The target is PTS glucose transporter subunit IIA from Lacrimispora.

Target sequence: MGLFDKLAKKFSNTTTVYVPIPGEVISLKDIADGVFSEGILGQGVGIKPKDGLVYAPFDGKVVQIADTKHAICIQNSAGVQLMIHVGLDTVNMQGNGFEQQVQLGDTVTGGQQIMTFSMDEIKKAGYPTTAVVVILNSNEYSSIEIIGDGEVTKADKLIQVS

Starting minibinder sequence: MILTQAQKDRLIAYHAQGKHEEFKAYVRQIYRQNGREISRDDLEEVSYQANKVVKSGDRFLAEVVLDTFFAR

This is the structural model for those sequences.
């Protein structure tokens, strides 16, 4: 296999995760929650949200949705499993302040709005609004590169997985 | 491998009840029933990770940890 073929294979196997929640990117360790921050759910980032809109990070399928609507998992055709978890300890809100516009098994297109959440309800309940974006199957990939930094919008690249 | 809901419920209940050795024994049983062996280090890893999430109170995350680990 020549060098050109190796480069072509690398690019064909790369998944780009686009920003699912506009806001400020923070490192996973800075979430300081003891679960996400230890990488137990995989590698990724935190985002301090600017608004209450969640977008599909790539073309894929909805493979898991929390009963309490605070978290959703999307898988693309390459098998990358991405979880978006809104807020910290927001499972305790029992769905208050969360709406999902998609169902388990739905096909989604990158940039499609898939969930909304109320920043006001999360704050009123006493929880941080910090969102967590992680690659659940991080151990299957040789490279997980954090590209997003600072203030980001849904048009920005956040993570590259290969 | 794909865990059934009953298997996940039982695993989560073991950690919720402080039955951590029963958790590990049941994980080993599930692996062997599927013709696979789990290493000691992997068994301790999944037990630690699942317990941290069970103690956080988020059942969805606990199921995700288990599903992801067993899919390896």
């Amino acid at each position: 296999m020549g060098l050109f073929d190796k480069l072509a294979k690398k690019f064909s196997n790369t998944t780009t995760v686009y920003v699912p929640i506009p806001g400020e990117v923070i490192s996973l360790k800075d979430i300081a929650d003891g679960v996400f921050s230890e990488g137990i759910l995989g590698q990724g980032v935190g985002i301090k949200p600017k608004d209450g809109l969640v977008y599909a990070p790539f073309d894929g399928k909805v493979v898991q949705i929390a009963d309490t609507k605070h978290a959703i998992c999307i898988q693309n055709s390459a098998g990358v499993q991405l979880m978006i978890h809104v807020g910290l300890d927001t499972v305790n809100m029992q769905g208050n302040g969360f709406e999902q516009q998609v169902q388990l098994g739905d096909t989604v297109t990158g940039g499609q709005q898939i969930m909304t959440f109320s920043m006001d309800e999360i704050k009123k309940a006493g929880y941080p609004t910090t969102a967590v974006v992680v690659i659940l199957n991080s151990n299957e990939y040789s490279s997980i590169e954090i590209i997003g930094d600072g203030e980001v919008t849904k048009a920005d690249k956040l993570i590259q997985v290969s | 491998m794909i865990l059934t809901q009953a298997q996940k419920d039982r695993l989560i209940a073991y950690h919720a009840q402080g039955k951590h050795e029963e958790f590990k024994a049941y994980v080993r049983q599930i692996y062997r029933q599927n013709g696979r062996e789990i290493s000691r280090d992997d068994l301790e890893e999944v037990s630690y990770q699942a317990n941290k999430v069970v103690k956080s109170g988020d059942r969805f995350l606990a199921e995700v940890v288990l599903d992801t680990f067993f899919a390896r």

Nothing here was measured in a laboratory: the structures and the effects on binding are all computational predictions.

Problem: The starting design is our incumbent, the best design so far. Its Leu61, in helix 4, packs against the target's Phe36, Met83 and His85. How would Leu61Glu change the binder's engagement with the target?

Solution: It weakens predicted engagement. The glutamate hydrogen-bonds to the target's His85 and touches Phe36 and Leu41, while the Met83 contact passes to binder Phe60. The new bond probably cannot repay the cost of burying a charge among greasy side chains. Leu61 stays.

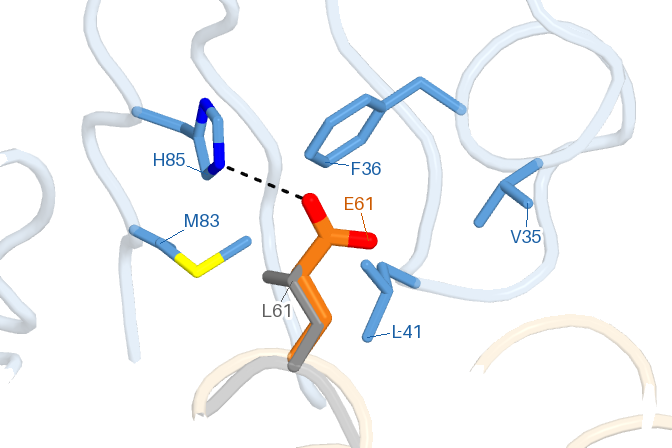
Leu61Glu, with the old side chain gray, the new one orange, and target residues including Phe36, Met83 and His85 blue. Here and below, any dashes link polar atoms that lie close in one sampled model; the discussion ignores those that don't recur across predictions.

Problem: Binder Val64, also in helix 4, rests on the target's Leu41 and Leu136. Does Val64Gln make the association less stable?

Solution: Yes, the modelled association is less stable. The glutamine gives up that packing to hydrogen-bond with the target's own Gln64. Elsewhere, binder Tyr48 and Asp58 lose their hydrogen bonds to target Glu38 and His85, respectively. A polar group seems a poor fit between leucines, and we keep valine.

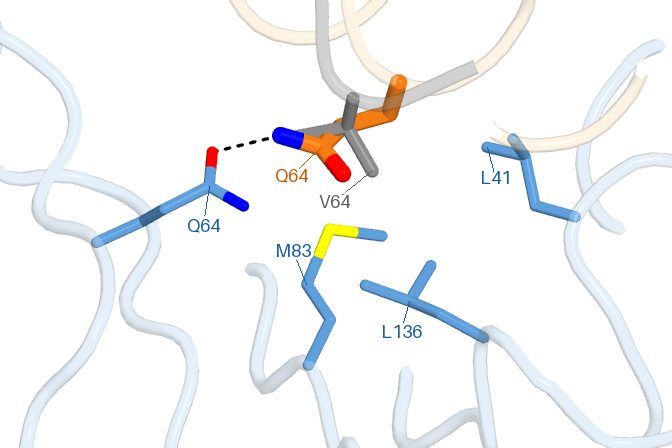
Val64Gln, shown with target Leu41, Gln64, Met83 and Leu136.

Problem: In helix 3, binder Lys52 forms a salt bridge with the target's Glu38 and lies against Ile40. Does the binder bind better with Lys52Gln?

Solution: No, predicted binding is about the same. Glutamine loses the salt bridge but still packs on Ile40. The charge pair may be worth little, as is common where water competes for both partners. The incumbent stands.

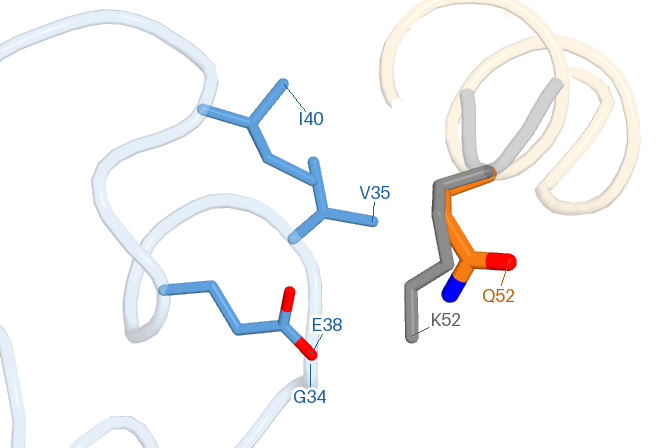
Lys52Gln, with target Glu38 and Ile40 nearby.

Problem: Asp58, in a binder loop, hydrogen-bonds to the target's His70 and His85 and touches Val91. Explain briefly how Asp58Phe changes binding.

Solution: It severely erodes predicted binding. This mutant cannot be placed on the target with confidence, so we have no contacts to interpret. A bulky ring with no hydrogen-bonding atoms presumably cannot replace a small carboxylate beside the histidines. Aspartate stays.

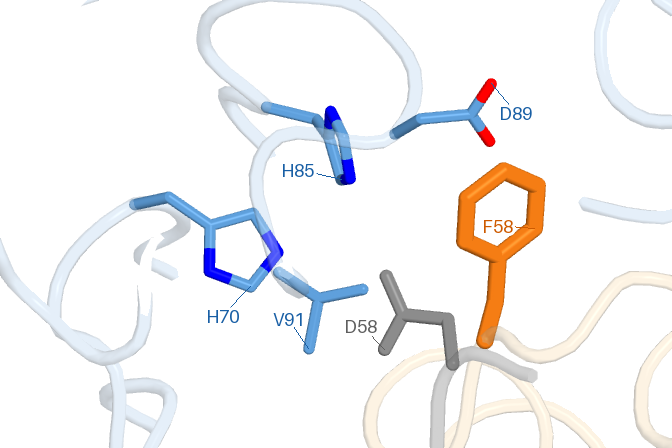
Asp58Phe, shown with target His70, His85, Asp89 and Val91.

Problem: Thr68, in the binder's helix 4, packs on the target's Leu136. Is Thr68Val worth making?

Solution: Probably not; binding is predicted to fall. Valine keeps Leu136 and adds the target's Leu41, which looks attractive. But binder Tyr48 loses its hydrogen bond to target Glu38, Lys52 leaves target Ile40, and Asp58 loses its bond to target His85. The extra packing may come with a shift that costs more elsewhere, so threonine stays.

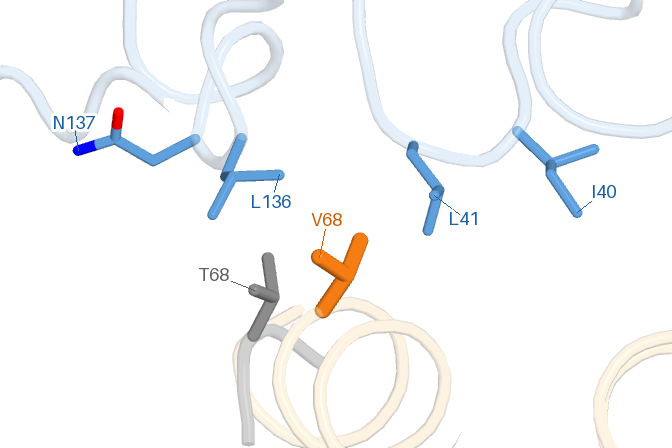
Thr68Val, with target residues including Leu41 and Leu136.

Problem: Binder Val53, in helix 3, only grazes the target's Val35, Ile40 and Leu41. Is Val53Leu deleterious to binding?

Solution: Yes, it is predicted to be deleterious. Leucine merely brushes Val35, while binder Tyr48 and Lys52 let go of the target's Glu38, and Lys52 also leaves Ile40. The larger side chain may nudge helix 3 out of position. We keep valine.

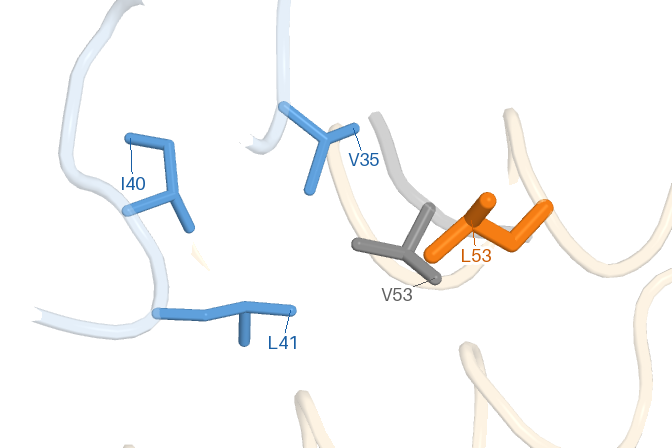
Val53Leu, beside target Val35, Ile40 and Leu41.

Problem: Phe69, in the binder's helix 4, has no lasting contact with the target. How would Phe69Trp change engagement?

Solution: It strengthens predicted engagement, and this mutant becomes the incumbent. Tryptophan makes no lasting contact either, so the contacts do not explain the gain. The larger ring might support helix 4 within the binder, but that is conjecture.

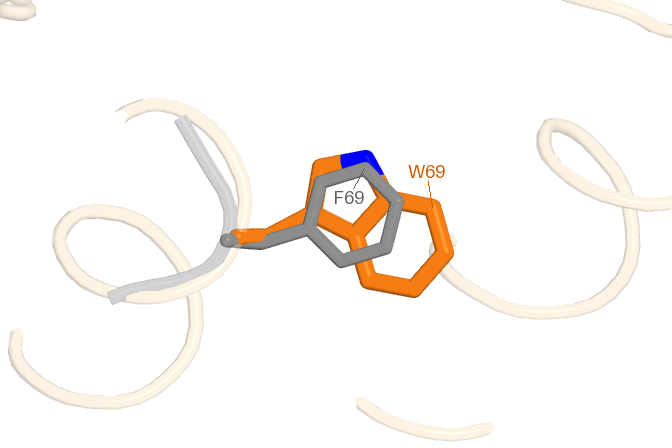
Phe69Trp, with no target residue close enough to be drawn.

Problem: The incumbent now carries Trp69. Its Gln49, in helix 3, lies against the target's Ile40. Does Gln49Met make the association less stable?

Solution: No, computed stability is about the same. Methionine packs on Ile40 too. The contact probably depends on the carbon stem that these side chains share, with little regard for the tip. Glutamine stays.

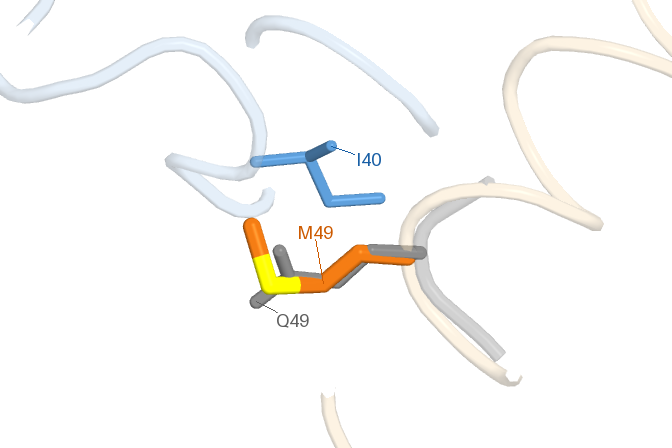
Gln49Met, next to target Ile40.

Problem: Return to binder Lys52, paired with the target's Glu38 and packed on Ile40. Does the binder bind better with Lys52Glu?

Solution: No, it is predicted to bind worse. Glutamate keeps the Ile40 contact and loses the salt bridge, just as glutamine did without penalty. The likely difference is repulsion, since a negative charge now sits near Glu38. We keep lysine.

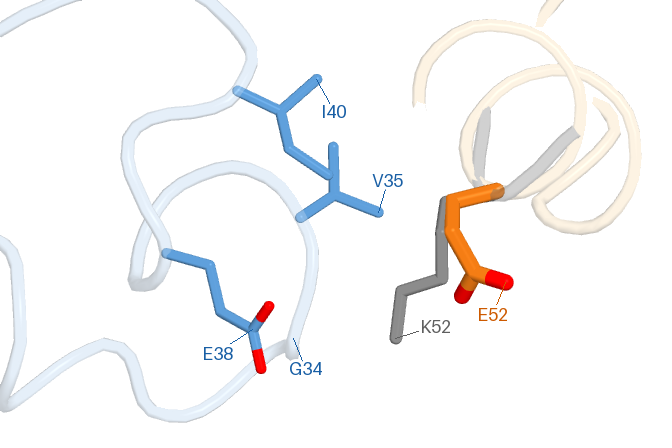
Lys52Glu, shown with target Gly34, Val35, Glu38 and Ile40.

Problem: Binder Phe60, in helix 4, spreads over the target's Gln64, Ile65, Ala66 and Ala71. How does Phe60Ile change binding?

Solution: It erodes predicted binding. Isoleucine keeps the alanines and picks up the target's Met83, but no longer reaches Gln64 or Ile65. Being hydrophobic is apparently not enough here: a flat ring covers a surface that a short, branched chain cannot. Phe60 stays.

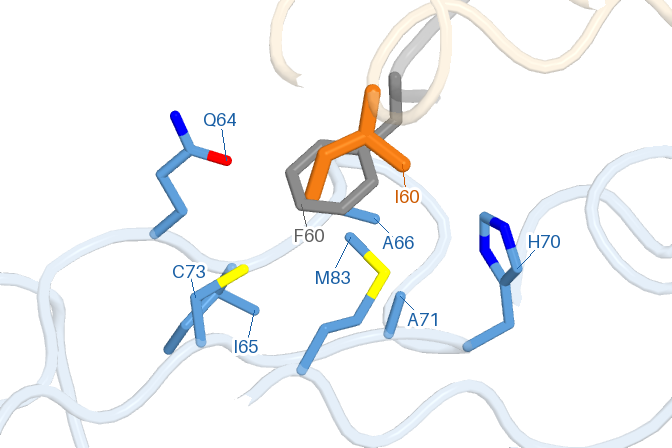
Phe60Ile, among target residues including Gln64, Ile65, Ala66, Ala71 and Met83.

Problem: Consider binder Asp58 again, bonded to the target's His70 and His85 and touching Val91. Is Asp58Ile worth making?

Solution: Probably not; binding is predicted to fall sharply, and no trustworthy arrangement of the complex emerges. Isoleucine is smaller than phenylalanine but equally unable to bond to the histidines, which suggests that bulk alone was not the trouble. The incumbent stands.

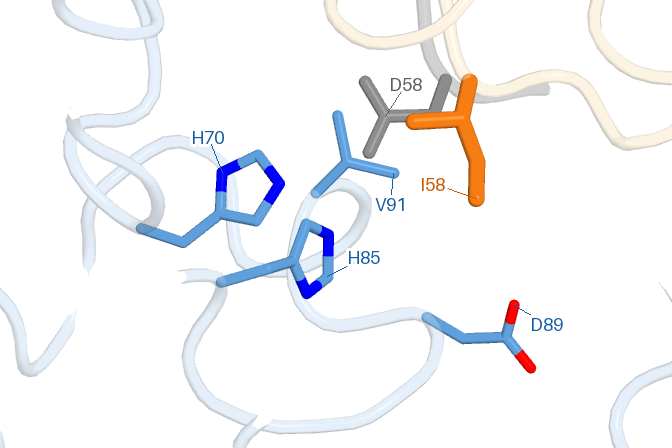
Asp58Ile, with target His70, His85, Asp89 and Val91.

Problem: Asparagine has nearly the shape of aspartate, without the charge. With binder Asp58 bonded to the target's His70 and His85, is Asp58Asn deleterious?

Solution: Yes, severely so in the prediction. Asparagine keeps the His85 bond and the Val91 contact but loses His70, and binder Phe60 slips off target Ile65. The site seems to need the carboxylate itself, whose charged oxygens can each accept a hydrogen bond, whereas an amide swaps one for a donor. We keep aspartate.

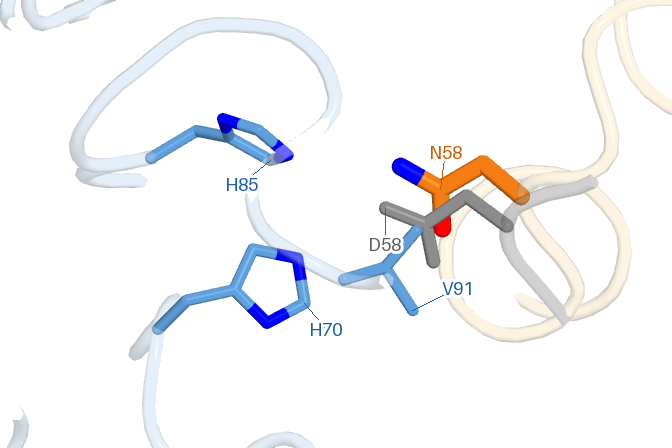
Asp58Asn, beside target His70, His85 and Val91.

Problem: His15, in the binder's helix 1, makes no persistent contact with the target. How would His15Gln change engagement?

Solution: It leaves predicted engagement essentially unchanged. Glutamine also stays clear of the target, so this exchange of polar residues probably has little to act on. Histidine stays.

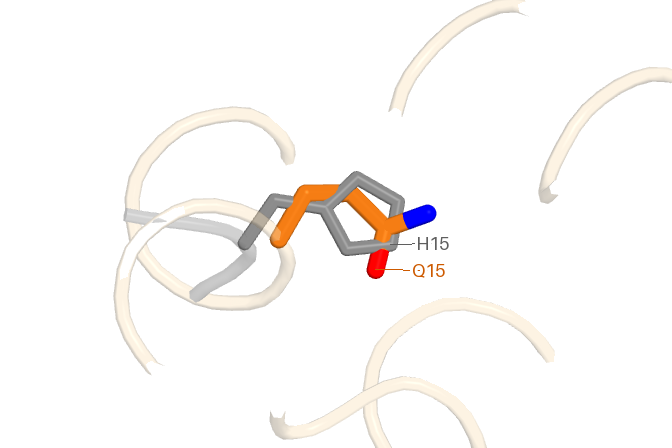
His15Gln, with no target residue near enough to be shown.

Problem: Binder Val65, in helix 4, packs on the target's Leu41. Does Val65Phe make the association less stable?

Solution: No, the modelled association becomes more stable. The ring reaches the target's Ile40 as well as Leu41. Binder Leu61 also gains Leu41 while Val64 gives it up, and binder Arg72 meets target Asn139. Phenylalanine probably covers hydrophobic surface that valine was too short to reach. This mutant is the new incumbent.

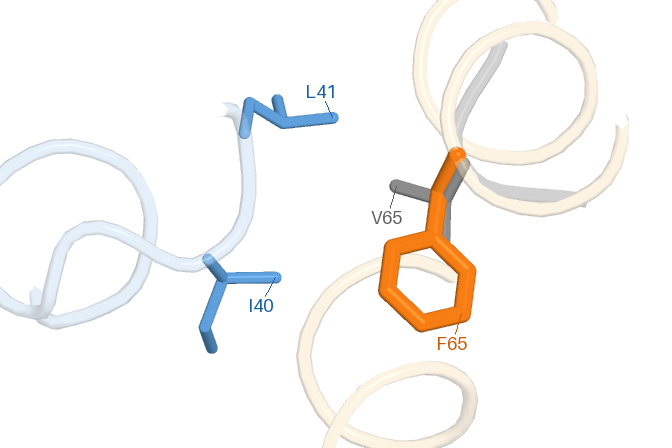
Val65Phe, with target Ile40 and Leu41.

Problem: The incumbent now has Phe65 and Trp69. Its Ser56, in helix 3, makes only glancing contact with the target's Val35 and Asp89. Does it bind better with Ser56His?

Solution: No, predicted binding is about the same. Histidine hydrogen-bonds to the target's Asp33 and packs on Val35, but these additions may only offset the cost of shedding water and fixing a larger side chain in place. Serine stays.

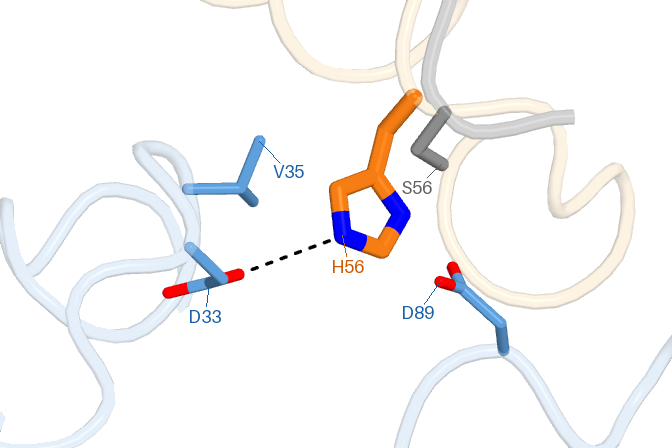
Ser56His, shown with target Asp33, Val35 and Asp89.

Problem: Binder Asp58 still bonds to the target's His70 and His85 and touches Val91. Explain briefly how Asp58His changes binding.

Solution: It greatly erodes predicted binding. The new histidine bonds to the target's Asp89 and packs against it and Val91, leaving His70 and His85 behind. A hydrogen bond to another partner apparently cannot replace the carboxylate's hold on the histidines. We keep Asp58.

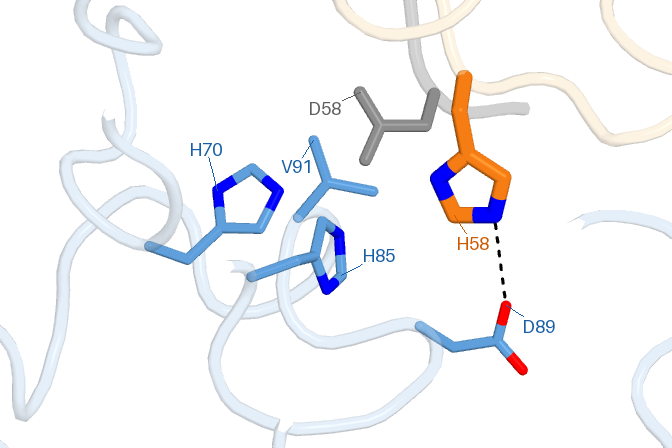
Asp58His, among target His70, His85, Asp89 and Val91.

Problem: Binder Gln49 continues to rest on the target's Ile40. Is Gln49Lys worth making?

Solution: Not for binding, where no real change is expected. Lysine keeps the Ile40 contact, as methionine did, again suggesting that the stem matters more than the tip. Binder Arg72 loses touch with target Asn139 at no evident cost. The incumbent stands.

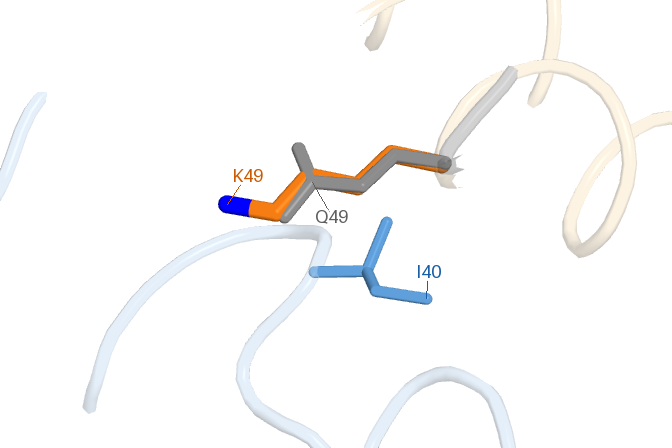
Gln49Lys, beside target Ile40.

Problem: Arg72, in the loop at the binder's C-terminus, lies against the target's Asn139. Is Arg72Gln deleterious to binding?

Solution: No, it is predicted to be neutral. Glutamine scarcely reaches Asn139, so that contact probably contributes little, as one might expect at a mobile chain end. Arginine stays.

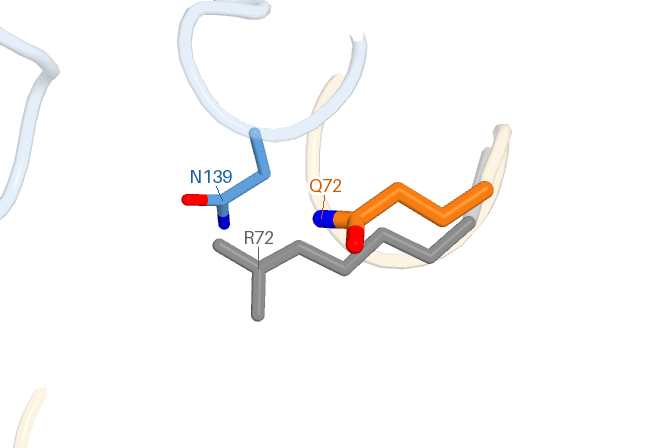
Arg72Gln, with target Asn139.

Problem: In the incumbent, Val53 lightly brushes the target's Val35 and Ile40. How would Val53Phe change engagement?

Solution: It weakens predicted engagement a great deal. The ring packs on the target's Val35, Ile40 and Leu41, but binder Leu61 loses Leu41 and binder Arg72 loses target Asn139. As with leucine here, extra bulk probably disturbs the fit, and the ring may also crowd the patch that binder Phe65 covers. We keep valine.

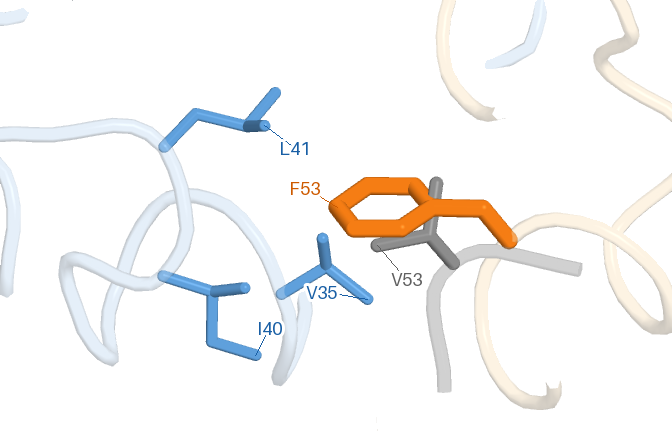
Val53Phe, against target Val35, Ile40 and Leu41.

The best design overall is the starting binder with Phe69Trp and Val65Phe. It is predicted to bind far better than the start, and its interface is modelled with confidence.

Final sequence: MILTQAQKDRLIAYHAQGKHEEFKAYVRQIYRQNGREISRDDLEEVSYQANKVVKSGDRFLAEVFLDTWFAR

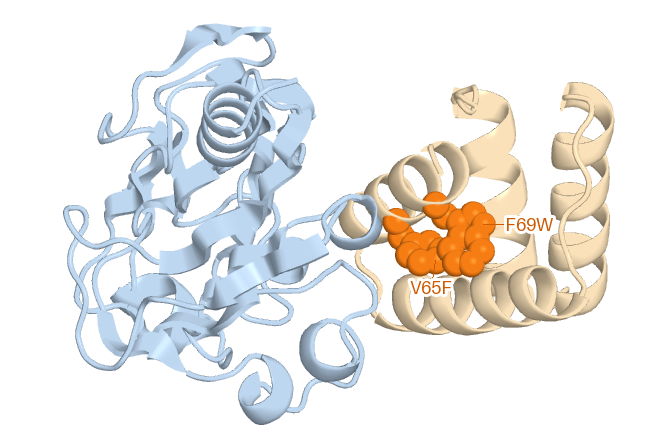
The whole final complex, with the target pale blue, the binder pale orange, and the side chains that differ from the start as orange spheres.

So what does this target want from a binder? Above all, the predictions favor aspartate at binder position 58, bonded to the target's His70 and His85. Every replacement tried, even asparagine, is predicted to be very costly.

Next, they favor a hydrophobic face on helix 4. Binder Phe60 lays a ring over the target's Gln64, Ile65, Ala66, Ala71 and Cys73. Binder Leu61 sits against target Phe36, Leu41, Met83 and His85, binder Phe65 covers target Ile40 and Leu41, and binder Val64 and Thr68 meet target Leu136. Tryptophan is favored at binder position 69, for reasons the contacts do not reveal.

Binder positions 15, 49, 56 and 72 tolerate the changes tried, and position 52 accepts lysine or glutamine near the target's Glu38. The predictions argue against a negative charge at binder position 52 or 61, a polar side chain at 64, isoleucine in place of the ring at 60, valine at 68, and side chains larger than valine at 53. They favor an added contact only when the rest of the interface can accommodate it.